The target is a cupin domain-containing protein from Arthrobacter.

Target sequence: MTYQTMSFDSLRPASGAAVFHGSEHGAHASFFVNSRGAERHRHPYEEIFVLLDGEIDFIIDGESGHAASETVIVIPAHTWHEFTATSADGVKMVNIHPVAQMQTEWAR

Starting nanobody, numbered sequentially along the chain: QVQLVESGGGLVQAGGSLRLSCAASGFTSSILLRAWYRQAPGKEREWVAAIAVRTGRTKYADSVKGRFTISRDNAKNTVYLQMNSLKPEDTAVYYCYVYSGGDYWGQGTQVTVSA

Computed backbone of the complex, before any changes:
Amino acid sequence: MTYQTMSFDSLRPASGAAVFHGSEHGAHASFFVNSRGAERHRHPYEEIFVLLDGEIDFIIDGESGHAASETVIVIPAHTWHEFTATSADGVKMVNIHPVAQMQTEWAR
Amino acid sequence: QVQLVESGGGLVQAGGSLRLSCAASGFTSSILLRAWYRQAPGKEREWVAAIAVRTGRTKYADSVKGRFTISRDNAKNTVYLQMNSLKPEDTAVYYCYVYSGGDYWGQGTQVTVSA
Repeated sequence: MTYQTMSFDSLRPASGAAVFHGSEHGAHASFFVNSRGAERHRHPYEEIFVLLDGEIDFIIDGESGHAASETVIVIPAHTWHEFTATSADGVKMVNIHPVAQMQTEWAR
Repeated sequence: QVQLVESGGGLVQAGGSLRLSCAASGFTSSILLRAWYRQAPGKEREWVAAIAVRTGRTKYADSVKGRFTISRDNAKNTVYLQMNSLKPEDTAVYYCYVYSGGDYWGQGTQVTVSA
């Protein structure tokens, strides 16, 4: 049996993300300890945010919203989105890309 | 070259007011968050106020809520911290902060509130 564990402490970069790959056909999970946000971008697949601590303001498909911890946000494929953490220590969250290879289109 | 320039600090009597400014320039990525932090001697830097640039939503630390107001002037790429009803406990170096693809800090401006 092959499994993998990665604690955030063992992977913690200054920028606050650790990325886990399951397999070549698996999903990608990004674990953010203190993300401050991401610029407007989109993916050719659905993305899932799981907020663990803190809060964010977001704009998804041109609509503004706000979410706090213990919230799941599902962002449809091909949907422009951005977010900003407004809590003091940023946001702790997991972003799931349910694909074998991540693809990101940044706004111009 | 990224620059953050704070101004507006100084000495003021308790009960008085100050307005801090932080002008930003040289950023190539979108600015998503602008905030103010402060650090008193012998203490850790603490968050004071923030504004989410894209939505305009503001947040404040409990210790300053109702007394301080964060605002911005998009044309000047500048944020302000209006500090009213100042107390000696507000004495600190105030740092402006920007999140734009990374963390950026100003050099700080001293605020001293005398009894």

The structures and binding effects described here are all model predictions, and experiments might show something different.

## Trial 1: position 97

The mutation Y to W at position 97, in CDR3, greatly lowers predicted affinity relative to the starting design, which remains the baseline. The tyrosine only grazes target R36, yet with tryptophan the nanobody cannot be placed reliably on the target. The larger ring may not fit, but so light a contact does not explain the size of the loss.

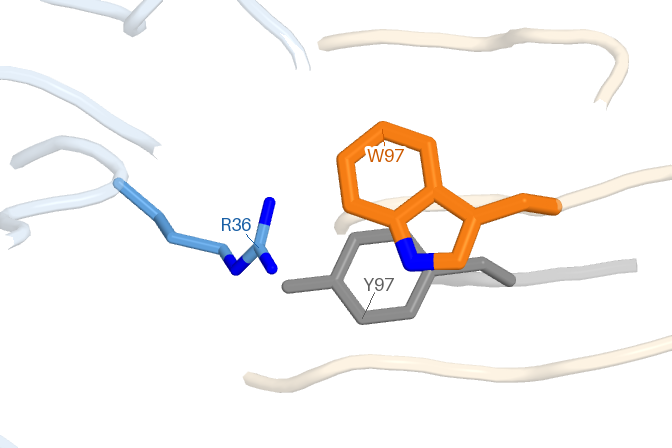
Y to W at position 97 beside target R36, with the old side chain in gray, the new one in orange and the target in blue. Only one of the repeated predictions is pictured each time, with dashes for its possible hydrogen bonds; the discussion ignores those that don't recur across predictions.

## Trial 2: position 99

With Y to W at position 99, in CDR3, the nanobody is predicted to bind more weakly. Tyrosine lies against R36 and G37 in a target loop, whereas tryptophan keeps only the R36 contact. The bigger ring seems to match this loop less well, and the baseline keeps Y99.

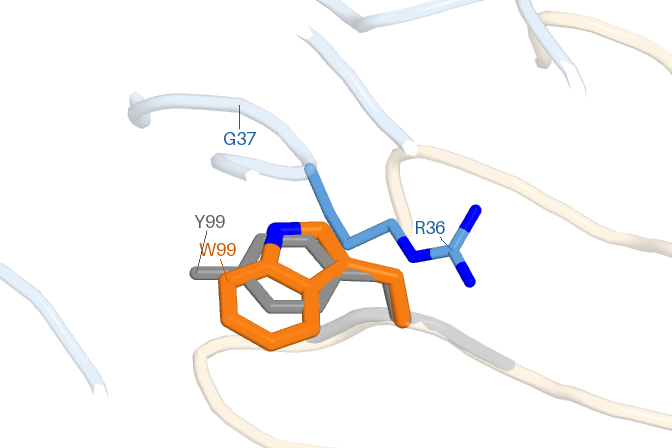
Y to W at position 99, with target R36 and G37.

## Trial 3: position 97

Changing Y to I at position 97 is computed to be unfavorable. Like tyrosine, isoleucine only brushes target R36. Binder D103 gains packing and a salt bridge with that arginine, so the contacts do not account for the decrease. A new salt bridge does not guarantee a better design, and Y97 stays.

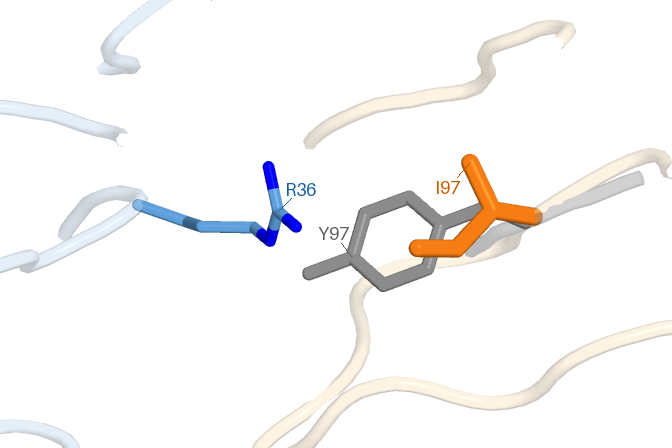
Y to I at position 97, with target R36.

## Trial 4: position 33

For L to M at position 33, in CDR1, predicted affinity decreases. Leucine rests against T84 on a target strand, and methionine keeps that contact while also reaching target R36. The cost of holding a flexible side chain still may outweigh the extra contact. The baseline is unchanged.

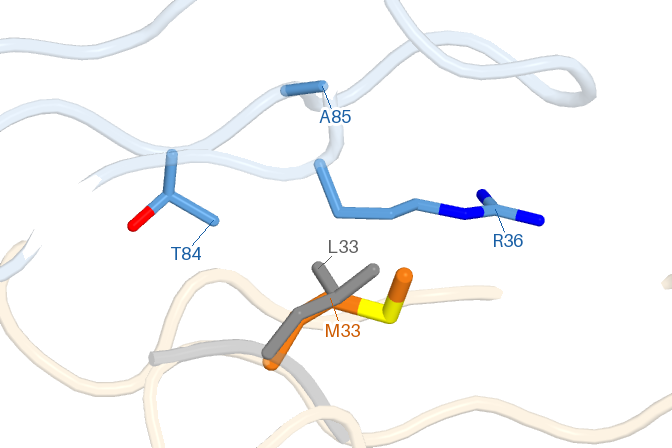
L to M at position 33, with target R36, T84 and A85.

## Trial 5: positions 29, 30 and 32

Three CDR1 mutations come together: S to W at position 29, S to T at position 30 and L to A at position 32. Predicted affinity is far lower. In the baseline, all three residues touch target E39, binder S29 only faintly, and binder L32 also covers target G37 and A38. The variant has no dependable binding geometry and is dropped. Losing the leucine's surface or adding a bulky tryptophan could be responsible, but the effects cannot be separated.

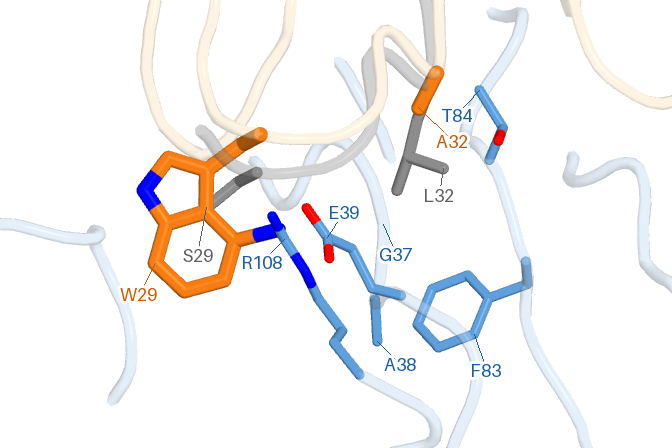
L to A at position 32 and S to W at position 29, with target residues including G37, A38 and E39.

## Trial 6: positions 29, 30 and 100

This trial combines S to F at position 29 and S to V at position 30, in CDR1, with S to A at position 100, in CDR3. Predicted affinity increases, and all three enter the baseline.

Binder V30 keeps the packing against target E39 and adds a backbone hydrogen bond to it. Valine's side chain cannot form hydrogen bonds, so the new bond may reflect a small shift of the loop. Binder F29 only skims E39, and position 100 has no lasting target contact before or after. Meanwhile, binder L32 loses its contact with target E39, and binder R54 loses its contact with target I59. No single mutation can take the credit.

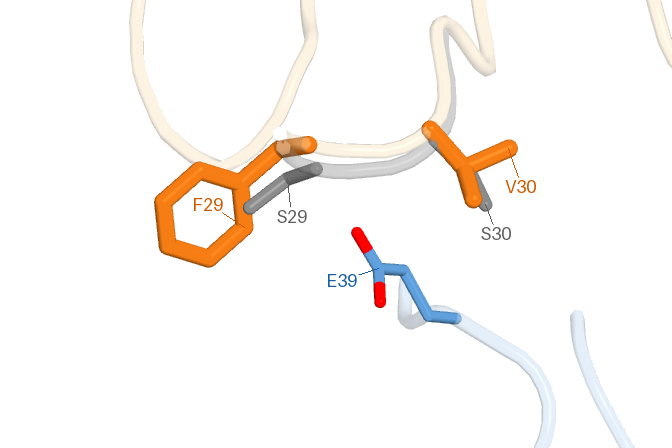
S to V at position 30 and S to F at position 29, with target E39.

## Trial 7: position 33

The mutation L to D at position 33 is computed to be strongly unfavorable against the new baseline. Leucine offers target T84 a nonpolar surface, while the aspartate variant gives no trustworthy complex. A short, charged side chain probably packs poorly here and is costly to pull out of water. The mutation is discarded.

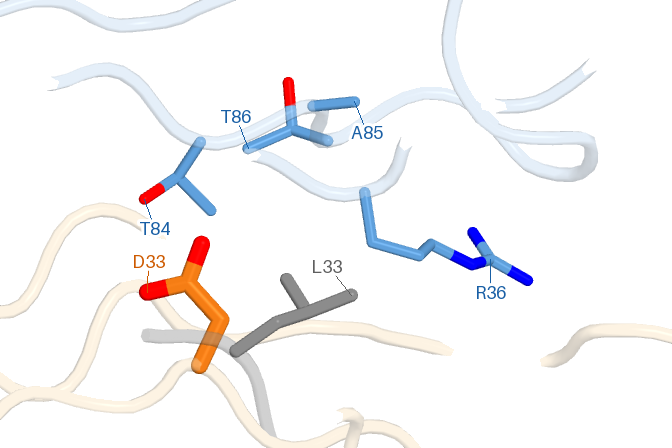
L to D at position 33, laid onto the baseline pose, with target R36, T84, A85 and T86.

## Trial 8: position 55

With T to S at position 55, in CDR2, predicted affinity is lower. Both residues form a hydrogen bond to target D57, but only threonine also leans on target I59. Serine keeps the hydroxyl and lacks the methyl group, which suggests that the methyl helps through packing or by steadying the side chain. The baseline keeps T55.

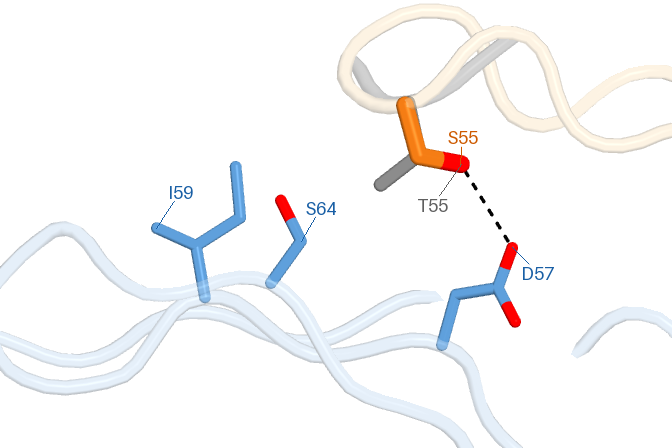
T to S at position 55, with target D57, I59 and S64.

## Trial 9: position 33

After L to A at position 33, the nanobody is predicted to bind much more weakly, and its placement becomes uncertain. Alanine is probably too short to fill the space that leucine occupies against target T84. Since alanine is uncharged, losing bulk appears to be enough to do harm here. The baseline stands.

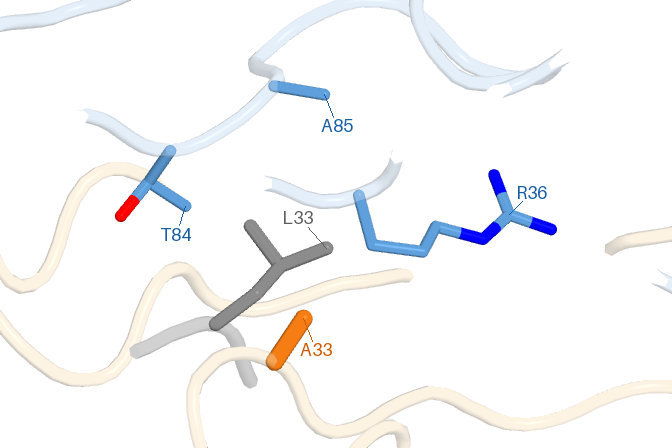
L to A at position 33, with target R36, T84 and A85.

## Trial 10: position 99

Changing Y to Q at position 99 sharply decreases predicted affinity. Tyrosine lies against target R36 and G37, but the glutamine variant finds no convincing fit. Aromatic rings pack well against arginine, and a flexible amide is probably a poor substitute for that broad surface. Binder Y99 is retained.

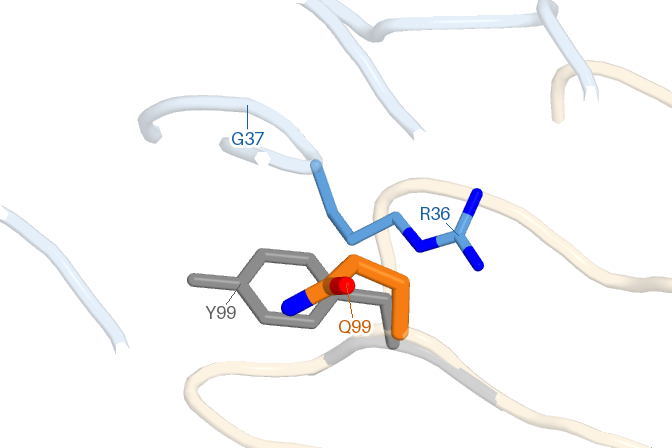
Y to Q at position 99, laid onto the baseline pose, with target R36 and G37.

## Trial 11: position 55

For T to K at position 55, predicted affinity is far lower. Lysine might look like a natural partner for the acidic target D57, yet no reliable complex emerges. Threonine bonds to D57 at short range while touching target I59, and a long side chain may not fit there. Repulsion from binder R54 and R57 could also contribute. The threonine stays.

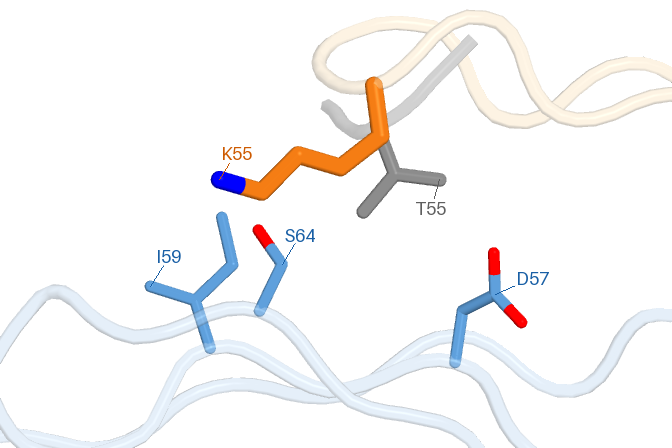
T to K at position 55, laid onto the baseline pose, with target D57, I59 and S64.

## Trial 12: positions 28, 29 and 52

Here T to I at position 28 and F to S at position 29, in CDR1, accompany A to L at position 52, in CDR2. The set is computed to be highly unfavorable and is not kept. In the baseline, binder T28 makes no persistent contact, F29 just reaches target E39, and A52 sits against target D57 and T84. The variant cannot be positioned with confidence. Crowding by leucine is a plausible cause, though that mutation is not tested alone.

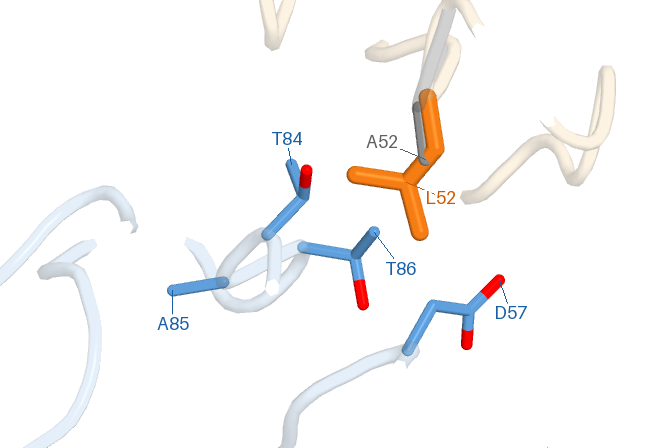
A to L at position 52, laid onto the baseline pose, with target D57, T84, A85 and T86.

## Trial 13: position 33

With L to I at position 33, the nanobody is predicted to bind more tightly, and I33 joins the baseline. Isoleucine keeps the contact with target T84 and adds one with target R36. Methionine reaches the same pair with the opposite outcome, so isoleucine's stiffer, branched shape may be what matters.

Elsewhere, binder R57 gains contact with target T86. Binder Y37 loses a hydrogen bond to the backbone of target A88, and binder T55 and K59 lose packing against target I59 and E55, respectively.

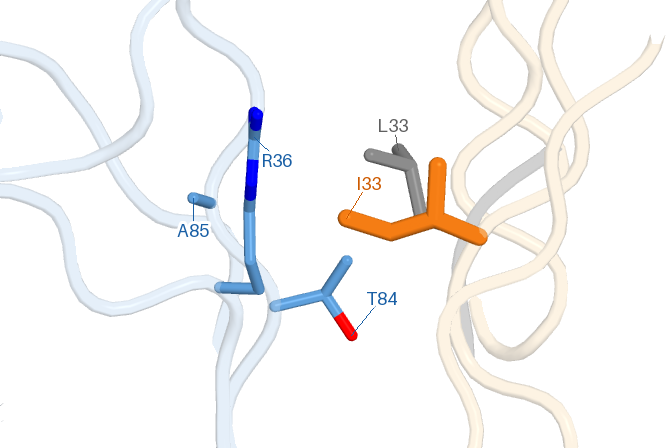
L to I at position 33, with target R36, T84 and A85.

## Trial 14: position 30

The mutation V to S at position 30 leaves predicted affinity about the same. Serine preserves the backbone hydrogen bond to target E39 and trades valine's packing for a further hydrogen bond to it. Because this restores the starting residue, valine itself seems unnecessary for holding the gain from trial 6, at least in this background. The baseline keeps V30.

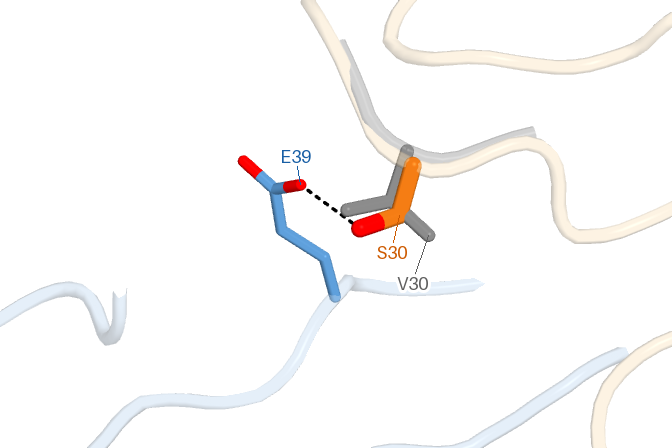
V to S at position 30, with target E39.

## Trial 15: position 99

Changing Y to N at position 99 makes predicted affinity much lower. The baseline tyrosine rests against target R36, while the asparagine variant has no well-defined bound arrangement. As with glutamine, a polar amide seems unable to replace the ring, and the mutation is dropped.

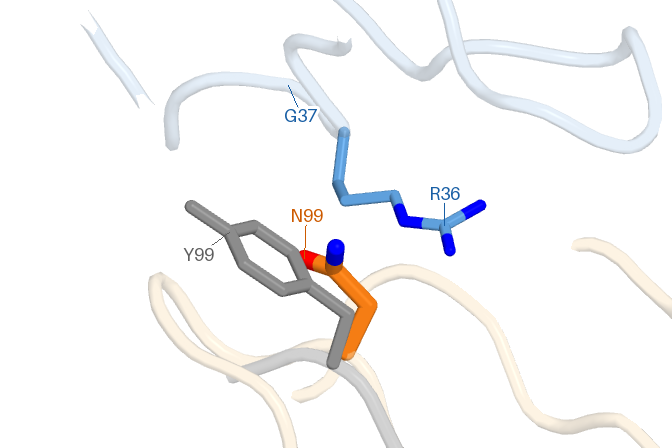
Y to N at position 99, laid onto the baseline pose, with target R36 and G37.

## Trial 16: position 99

When Y to W at position 99 is made on the current baseline, predicted affinity decreases steeply. In trial 2 tryptophan still touches target R36, as tyrosine does, but here no credible complex is found. An aromatic ring alone is apparently not enough, and the cost of a mutation can depend on the surrounding sequence. Binder Y99 remains.

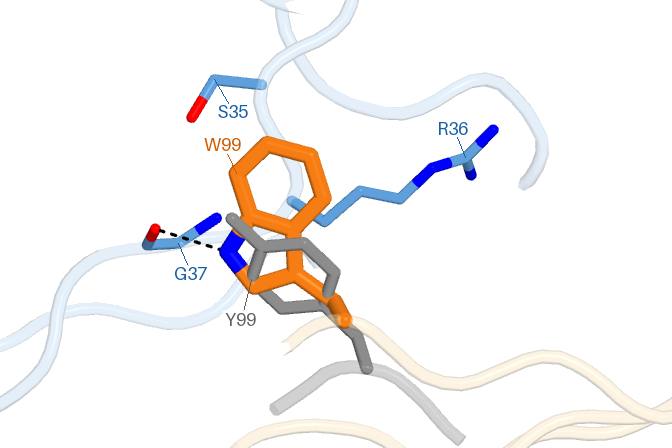
Y to W at position 99, with target S35, R36 and G37.

## Trial 17: position 33

The mutation I to Y at position 33 is computed to be favorable and is carried forward. Tyrosine keeps isoleucine's contacts with target R36 and T84 and adds a hydrogen bond to R36. Binder Y37 and Y97 lose their hydrogen bonds to that arginine, while binder K59 gains contact with target T86. A rigid ring with a polar tip may suit this site because it supplies both packing and a partner for the arginine.

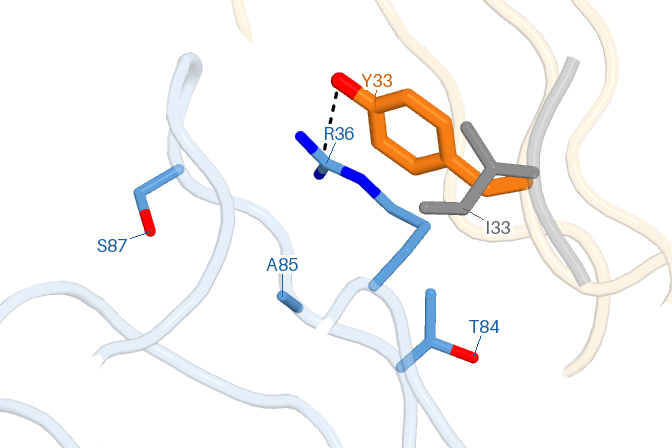
I to Y at position 33, with target R36, T84, A85 and S87.

## Trial 18: position 59

With K to V at position 59, in CDR2, the nanobody is predicted to bind far more weakly. Lysine forms a salt bridge with target E55 and lies along target T86, whereas the valine variant has no reliable placement. Valine lacks both the charge and the reach, and either loss could matter. The baseline keeps K59.

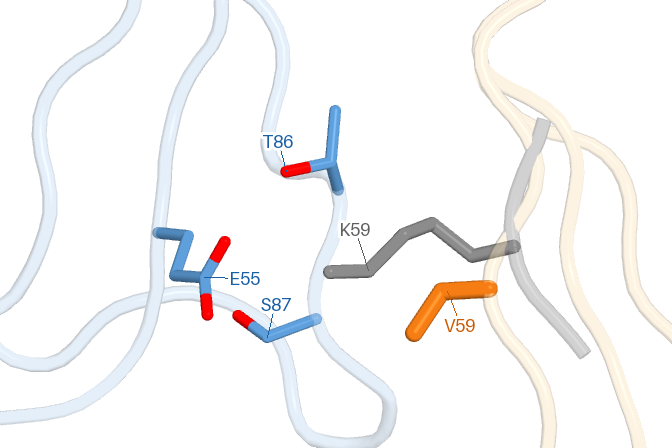
K to V at position 59, with target E55, T86 and S87.

## Trial 19: position 59

For K to R at position 59, predicted affinity is essentially unchanged. Arginine reproduces both the salt bridge with target E55 and the contact with target T86. Taken with the valine result, this suggests that the site needs a long, positively charged side chain and accepts either one. Lysine stays in the baseline.

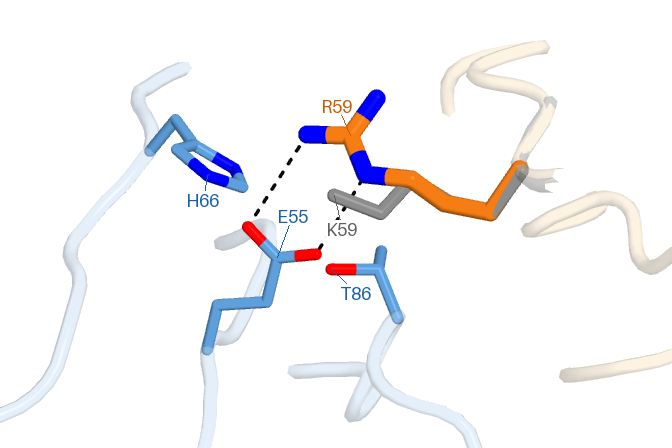
K to R at position 59, with target E55, H66 and T86.

## The resulting design

The best design is the one from trial 17, with far higher predicted affinity than the start and a confidently modelled interface. It carries S to F at position 29, S to V at position 30, L to Y at position 33 and S to A at position 100.

Final sequence: QVQLVESGGGLVQAGGSLRLSCAASGFTFVILYRAWYRQAPGKEREWVAAIAVRTGRTKYADSVKGRFTISRDNAKNTVYLQMNSLKPEDTAVYYCYVYAGGDYWGQGTQVTVSA

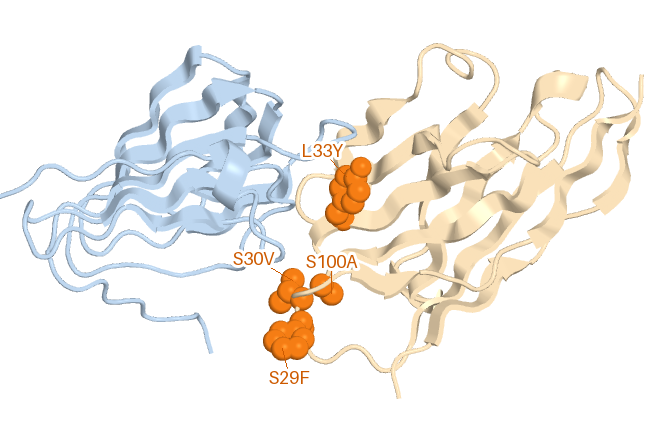
The whole final complex, with the target in pale blue, the binder in pale orange and the side chains that differ from the start as orange spheres.

## What this target wants

Around target R36, the predictions favor tyrosine at binder positions 33, 97 and 99. Position 33 does best with a bulky, fairly rigid side chain spanning target R36 and T84: isoleucine improves on leucine, and tyrosine, with its hydrogen bond, improves further. Methionine there is unfavorable, and alanine and aspartate much more so. Tyrosine outperforms tryptophan and both amides at position 99, and tryptophan and isoleucine at position 97.

Along the target's strands, the favored design meets acidic residues with long, positive CDR2 side chains. Binder R54 pairs with target E82, binder R57 with target D57, and lysine or arginine at binder position 59 with target E55, though only the last pairing is tested by mutation. Position 55 prefers the compact threonine, hydrogen-bonded to target D57, over serine or lysine.

At position 30, valine and serine both support the backbone hydrogen bond to target E39. Binder L32 adds nonpolar packing against target G37 and A38, binder A52 against target T84, and binder W47 against target A88, but none is mutated alone. Overall, the predictions argue most strongly against a small or acidic residue at binder position 33, lysine at 55, a short uncharged residue at 59, tryptophan at 97 and replacing the tyrosine at 99.